# Designing a minibinder against an aminomethyltransferase folate-binding domain-containing protein

The target is an aminomethyltransferase folate-binding domain-containing protein from Actinomycetota.

Target sequence: MDVAARPRAFVRVAGPDARDYLQRMVSNDVDVLAVGASCPALLLTAKARLIAPVVVWRRGEDDYLLFTEPELGDAVRTQLTRMRLRAQCEIEAEEHESALVFGGEGVATDFPGAVEVLDAGLEPTLDEEELELRRIEAGVPRWGRELDERVLPAEAGLDETHISFTKGCYPGQEPVARLHYRGHVNRKLRVVELDDDATVERVTSTARRPDGTVVALAYVRT

Starting binder: MIKVYFNPETKTIYVEYETKKGKKRKEYKLSSEISSSIEEIKEVLEELSEKLGVPIKIYSEPDTVDIDINSLLFQVINLVDYAKEEIEEEEE

In silico complex, binder last:
Amino acid sequence: MDVAARPRAFVRVAGPDARDYLQRMVSNDVDVLAVGASCPALLLTAKARLIAPVVVWRRGEDDYLLFTEPELGDAVRTQLTRMRLRAQCEIEAEEHESALVFGGEGVATDFPGAVEVLDAGLEPTLDEEELELRRIEAGVPRWGRELDERVLPAEAGLDETHISFTKGCYPGQEPVARLHYRGHVNRKLRVVELDDDATVERVTSTARRPDGTVVALAYVRT
Amino acid sequence: MIKVYFNPETKTIYVEYETKKGKKRKEYKLSSEISSSIEEIKEVLEELSEKLGVPIKIYSEPDTVDIDINSLLFQVINLVDYAKEEIEEEEE
Repeated sequence: MDVAARPRAFVRVAGPDARDYLQRMVSNDVDVLAVGASCPALLLTAKARLIAPVVVWRRGEDDYLLFTEPELGDAVRTQLTRMRLRAQCEIEAEEHESALVFGGEGVATDFPGAVEVLDAGLEPTLDEEELELRRIEAGVPRWGRELDERVLPAEAGLDETHISFTKGCYPGQEPVARLHYRGHVNRKLRVVELDDDATVERVTSTARRPDGTVVALAYVRT
Repeated sequence: MIKVYFNPETKTIYVEYETKKGKKRKEYKLSSEISSSIEEIKEVLEELSEKLGVPIKIYSEPDTVDIDINSLLFQVINLVDYAKEEIEEEEE
């Protein structure tokens, strides 16, 4: 069992309308979540620009906790609060210690082979550099590296994991659906091996393996 | 410069706005099995108009409308946001 510290920001959405409200606000299907279950999702603007990738965890019957990148907590909370108007739910930031656990039990998350565990005081067995290597090898995008508000979800592969194409309305759905059914992207995020001559224009993250080889995340023309 | 209109009889919201490329219009048709009173709809749209700084006009006043208030408010905000994003993109 390997453990890495992975800071997140957390936003709670709770109350009698929480499920219906989140279903209207995020790109994935939260209606299907049993208590204890989670799914990745996106908050998007009306024209489908990325606000934040999130993990939506149904912590209790009417109690949801959204996990996001540490710098995106205020953006998530602000967007959800602005859109709430008459929905009977409370939206509040929460503070938690979070770890990724490989080969254990916890909240299903957006990192292959790992779960998230909150407030357990687990001693890390992986340092930041070792976790970064795993992230890059797994093709997991990061805000401020692979992702920003100008990246299309499909360019980063988020359409495959974070978007339901069979659910009802959410902000940004129309442009997302149009691209999915009638379009294509000109670049895609890929895990690539680098030699010393690799171009840096399209590389967003790099890590060195113990054997000295370099693996990277890069947007590759399609 | 952004104006919102709601027609309770057709259950249609539309937004009109102007960009550097001219006048634009985007609309959305609501559906719902839930009935709401026109008086409650007027109240919540007036509150929303104040919060958004955008005039909202209602074309008729039937006693009830088969729409969900939360869906109405959500779609008004989404259409206004769409208009603002398009204006910003064209102004760079």

All structures and binding outcomes described here are computed, not measured.

## The start and middle of helix 2

The first candidate makes the substitution Ile69Leu in the binder's helix 2, where isoleucine has no lasting contact with the target. The model predicts essentially unaltered binding. Leucine makes no lasting contact either, so the starting design remains the reference, the best design so far on which each candidate is built.

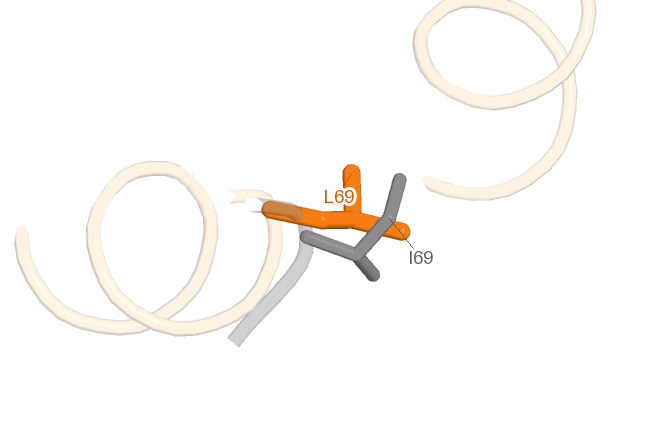
Ile69Leu, with the old side chain gray and the new one orange; target residues, blue in close-ups, are too distant to appear. Dashes in these pictures mark polar contacts in a single prediction; the text goes by what most predictions agree on, which may be fewer bonds.

Ile77Val/Asn78Leu changes two mid-helix residues that rest against target Met83 and Ala46, respectively. The binder is predicted to bind better, and this becomes the reference. Val77 touches target Met83 and Leu85, while Leu78 meets Met83 and Pro171. This nonpolar patch plausibly suits leucine better than a polar amide, although neither substitution is tested alone. Elsewhere, binder Glu40 replaces Glu47 in a salt bridge to target Arg86, and binder Leu48 and Leu73 lose contact with target Leu85.

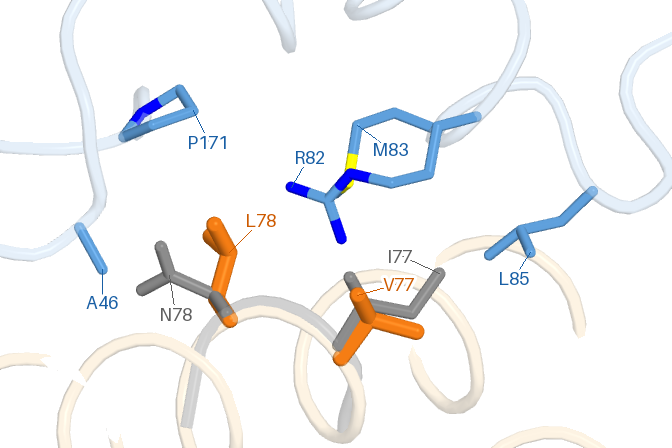
Ile77Val/Asn78Leu beside target Ala46, Arg82, Met83, Leu85 and Pro171.

## Polar and aromatic contacts along helix 2 and nearby

In Asn70His/Glu89Asp, the original asparagine grazes target Asp17, Arg24, Arg86 and Ala87, and the glutamate lies against target Lys47 in a salt bridge. Introduced into the reference, the pair produces no net change in predicted binding and is not kept. His70 leans on target Arg86, while Asp89 pairs with Lys47 and Arg49 but no longer packs against the lysine. These changes may offset each other.

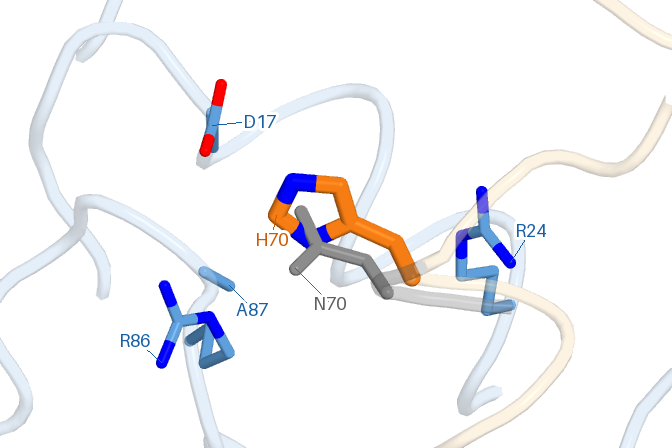
Asn70His among target Asp17, Arg24, Arg86 and Ala87.

Asp81Pro/Glu85Gln replaces an aspartate that forms a salt bridge with target Arg82 and a glutamate that hydrogen-bonds to target Thr45 and the backbone of Ala46 and Lys47. Modelled binding is severely impaired, and the reference stands. The binder cannot be placed reliably on the target, so its new contacts are unknown. Proline is the likelier cause, since it removes the charge and lacks the backbone NH needed in mid-helix.

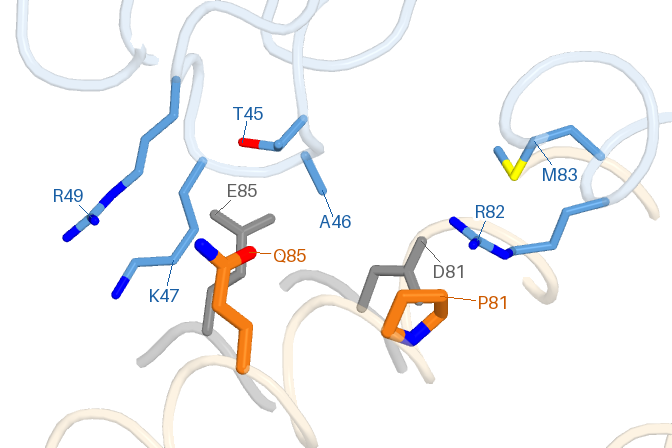
Asp81Pro/Glu85Gln near target Thr45, Ala46, Lys47 and Arg82.

Asn70Lys/Glu85Gln alters the lightly engaged asparagine and that same hydrogen-bonding glutamate. The binder is expected to bind about as well as before, and neither change is retained. Lys70 forms a salt bridge with target Asp17, and binder Glu47 takes target Arg86 back from Glu40. Gln85 keeps the bond to target Thr45 but loses those to the backbone. Its tolerance here supports blaming proline in the previous candidate.

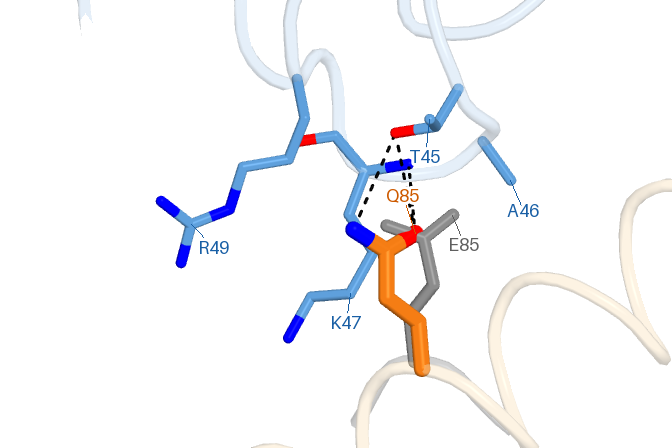
Glu85Gln facing target Thr45, Ala46, Lys47 and Arg49.

Asn70Tyr/Tyr82Asp changes the asparagine again, along with a tyrosine lying against target Ala46 and Lys47. Together they produce a large loss in computed binding and are dropped. Tyr70 contacts target Tyr21, Arg24, Leu85 and Ala87 and hydrogen-bonds to the Met83 backbone. Asp82 gains a salt bridge to target Lys47 but leaves Ala46. Binder Glu85 also loses its bonds to target Thr45 and Ala46, and binder Lys26 exchanges its salt bridge with target Glu174 for proximity to the like-charged Lys47. Removing the ring at 82 may unsettle this region, though Tyr70 could share the blame.

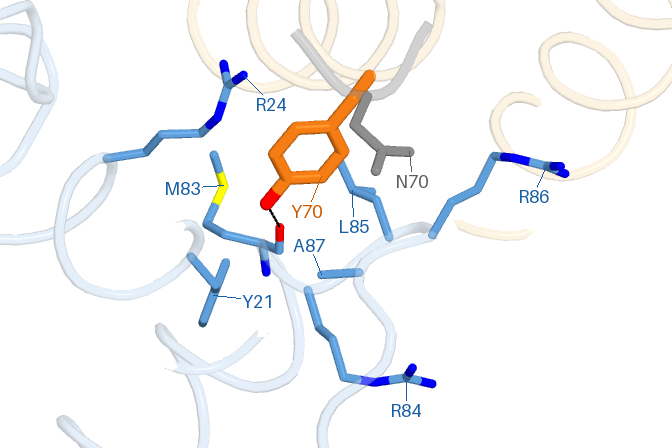
Asn70Tyr with target Tyr21, Arg24 and Met83 through Ala87.

Val44Trp/Phe74Tyr/Glu85Gln combines the change at the hydrogen-bonding glutamate with two others. Val44, in helix 1, touches target Arg86, and Phe74 nestles among target Arg24, Met25, Met83 and Pro171. The model reports impaired binding, so the reference is unchanged. Trp44 and Tyr74 keep those partners, Tyr74 adds a hydrogen bond to the target's Arg24 backbone, and Gln85 loses the bond to Ala46. The contacts do not readily explain the result; since Gln85 is tolerated earlier, bulk at 44 or a partly buried hydroxyl at 74 may be responsible.

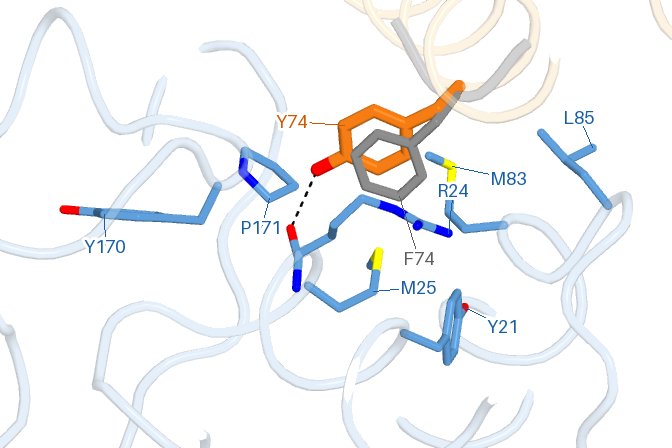
Phe74Tyr amid target residues including Arg24, Met25, Met83 and Pro171.

## Around target Arg82 and Lys47

Tyr28Phe/Asp81Pro/Glu85Ala alters a strand 3 tyrosine touching target Cys169, plus the acids that engage target Arg82 and the Thr45 loop. The binder ends up binding far worse in the prediction, and the candidate is discarded. No dependable bound arrangement emerges. Proline is again suspect, although alanine also removes the side-chain hydrogen bonding available at 85.

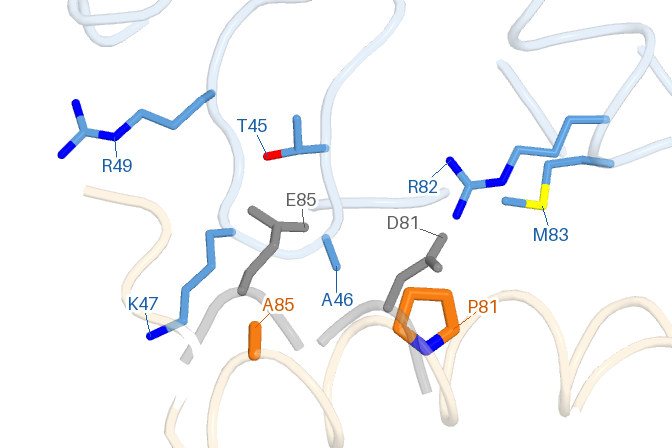
Asp81Pro/Glu85Ala near target Thr45, Ala46, Lys47 and Arg82.

Asp81Trp changes only the partner of target Arg82. It produces a large predicted loss in binding and is not adopted. Again the model finds no trustworthy placement. Position 81 is therefore sensitive even without proline, probably because the salt bridge matters, though tryptophan may also be too large.

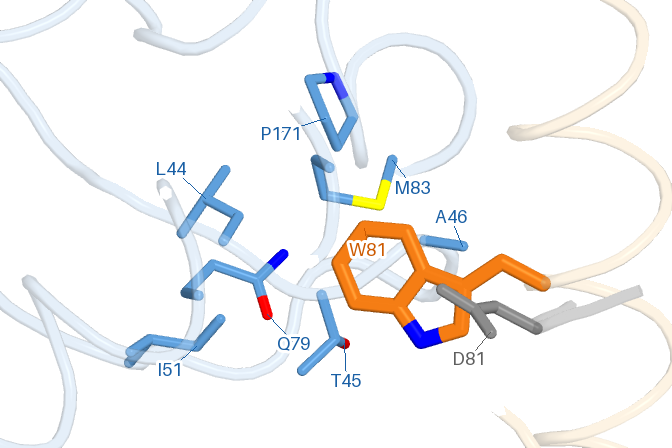
Asp81Trp with target residues including Thr45, Ala46, Met83 and Pro171.

Tyr82Trp enlarges the ring that rests on target Ala46 and Lys47. The model predicts improved binding, making this the new reference. Trp82 preserves both contacts and also reaches target Pro175. The gain belongs to this single substitution, and likely comes from the indole covering more nonpolar surface.

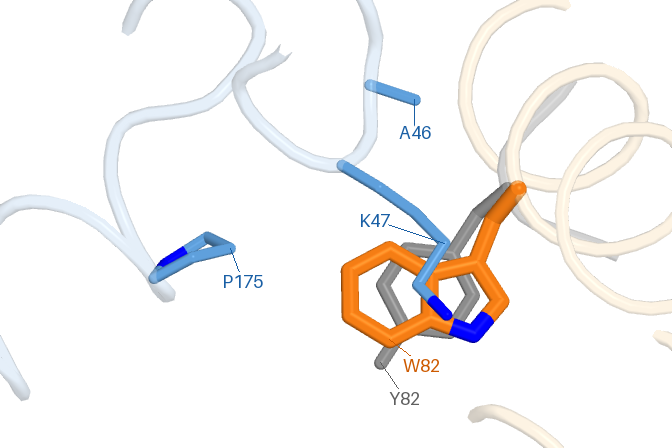
Tyr82Trp against target Ala46, Lys47 and Pro175.

## Around target Arg24 and Arg86

Ser71Gln lengthens a side chain that hydrogen-bonds to target Arg24. The binder is predicted to bind about as well as before, and serine stays. Gln71 finds no steady partner, and binder Asp68 loses its salt bridge to that arginine, suggesting that these polar links add little net stability.

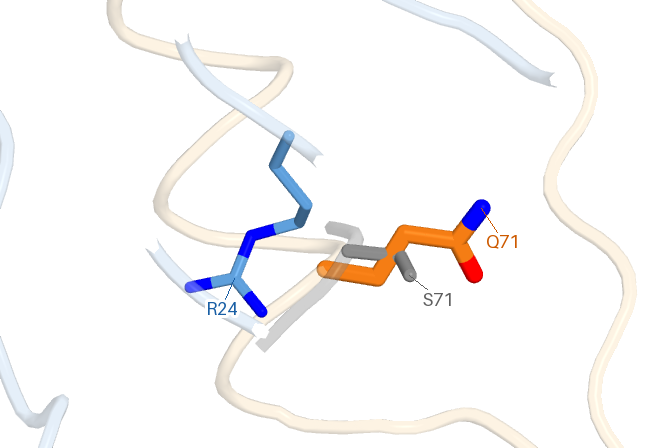
Ser71Gln beside target Arg24.

Ser37Pro/Ile69Leu/Asn70Gln replaces a strand 4 serine with no persistent target contact, an isoleucine that brushes target Arg86, and an asparagine that now skims Arg24 and Arg86. The trio produces a gain in computed binding and is carried forward. Leu69 and Gln70 both settle against target Arg86, and Gln70 hydrogen-bonds to the backbone of Arg84 and Arg86. Binder Phe74 adds a contact with target Leu85, while Pro37 remains unengaged. Glutamine's extra reach is a plausible explanation, given that Ile69Leu alone is neutral in the starting design, but the individual contributions are unresolved.

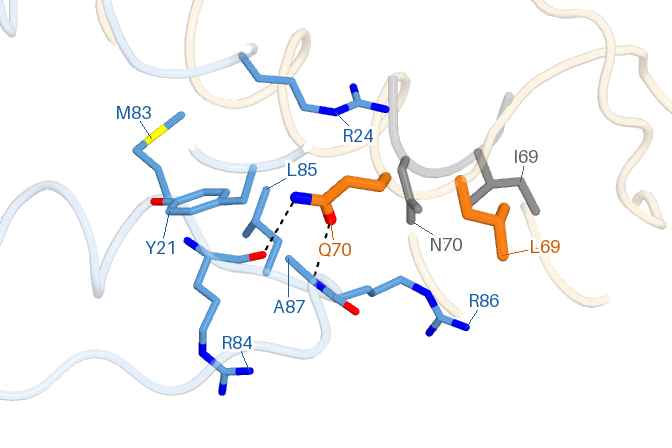
Ile69Leu/Asn70Gln with target Tyr21, Arg24 and Met83 through Ala87.

## The far end and aromatic face of helix 2

Glu86Asp shortens a binder acid that, in the current reference, forms a salt bridge with target Lys47. Modelled binding is essentially unaltered, so glutamate stays. Aspartate makes the same bridge, suggesting that either length serves.

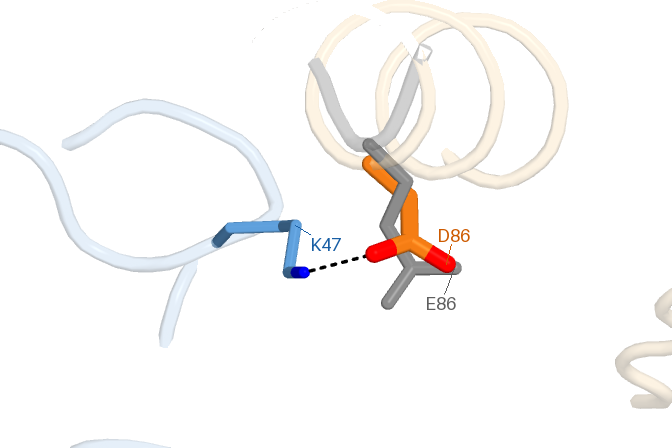
Glu86Asp beside target Lys47.

Ile87Leu changes a binder residue with no sustained target contact. The binder is expected to bind about equally well, and the reference holds. Leucine likewise finds no partner, which probably explains the indifference.

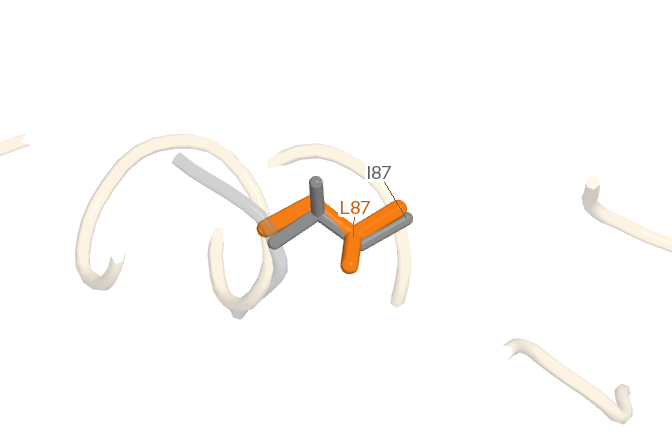
Ile87Leu, with no target residue near enough to draw.

Gln70Tyr/Phe74Leu/Trp82Phe replaces the glutamine bonded to the target's Arg86 loop, the phenylalanine on its Met83 patch and the tryptophan reaching its Pro175. The combination produces a loss in predicted binding and is set aside. Tyr70 trades glutamine's hydrogen bonds for one to the target's Met83 backbone and lies against Tyr21, Arg24, Leu85 and Ala87. Leu74 retains only target Met25, and Phe82 no longer reaches Pro175. Reduced packing probably outweighs the additions, including a salt bridge from binder Glu89 to target Arg49, but no one substitution can be singled out.

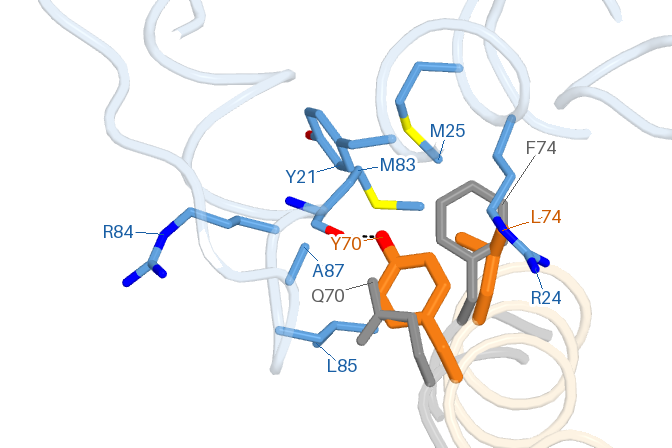
Gln70Tyr/Phe74Leu among target residues including Tyr21, Arg24, Met25, Met83 and Leu85.

## The interface as a whole

The best design carries Ser37Pro/Ile69Leu/Asn70Gln/Ile77Val/Asn78Leu/Tyr82Trp and is predicted to bind far better than the start, with a confidently modelled interface.

Final binder: MIKVYFNPETKTIYVEYETKKGKKRKEYKLSSEISSPIEEIKEVLEELSEKLGVPIKIYSEPDTVDIDLQSLLFQVVLLVDWAKEEIEEEEE

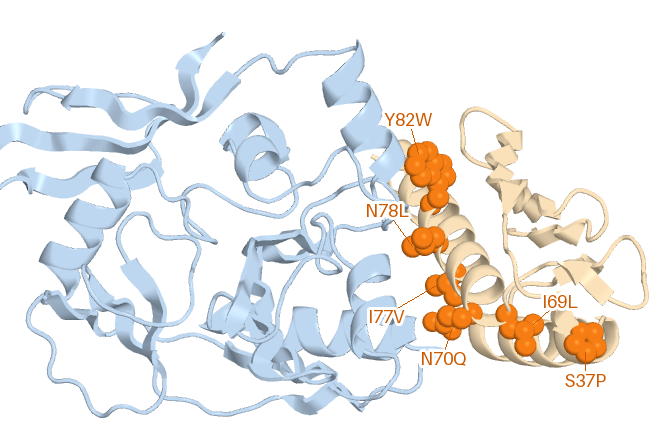
The final complex, with the target pale blue, the binder pale orange and side chains that differ from the start as orange spheres.

The predictions favor an interface carried by helix 2, with a nonpolar centre: Phe74, Val77 and Leu78 cover the target's Met83, Leu85 and Pro171 patch, and a large aromatic at 82 spans target Ala46, Lys47 and Pro175. Around it, they favor aspartate at 81 for target Arg82, a hydrogen-bonding side chain at 85 for the target's Thr45 loop, and Leu69 with Gln70 along its Arg86 loop, a pair tested only together with Pro37. Either acid appears acceptable at binder positions 86 and 89, facing target Lys47.

The predictions disfavor tryptophan at 81 and, on evidence from combined substitutions, proline at 81, tyrosine at 70, tryptophan at 44, tyrosine or leucine at 74, and smaller side chains at 82. An added salt bridge or hydrogen bond does not reliably improve predicted binding, particularly when aromatic packing is lost alongside it.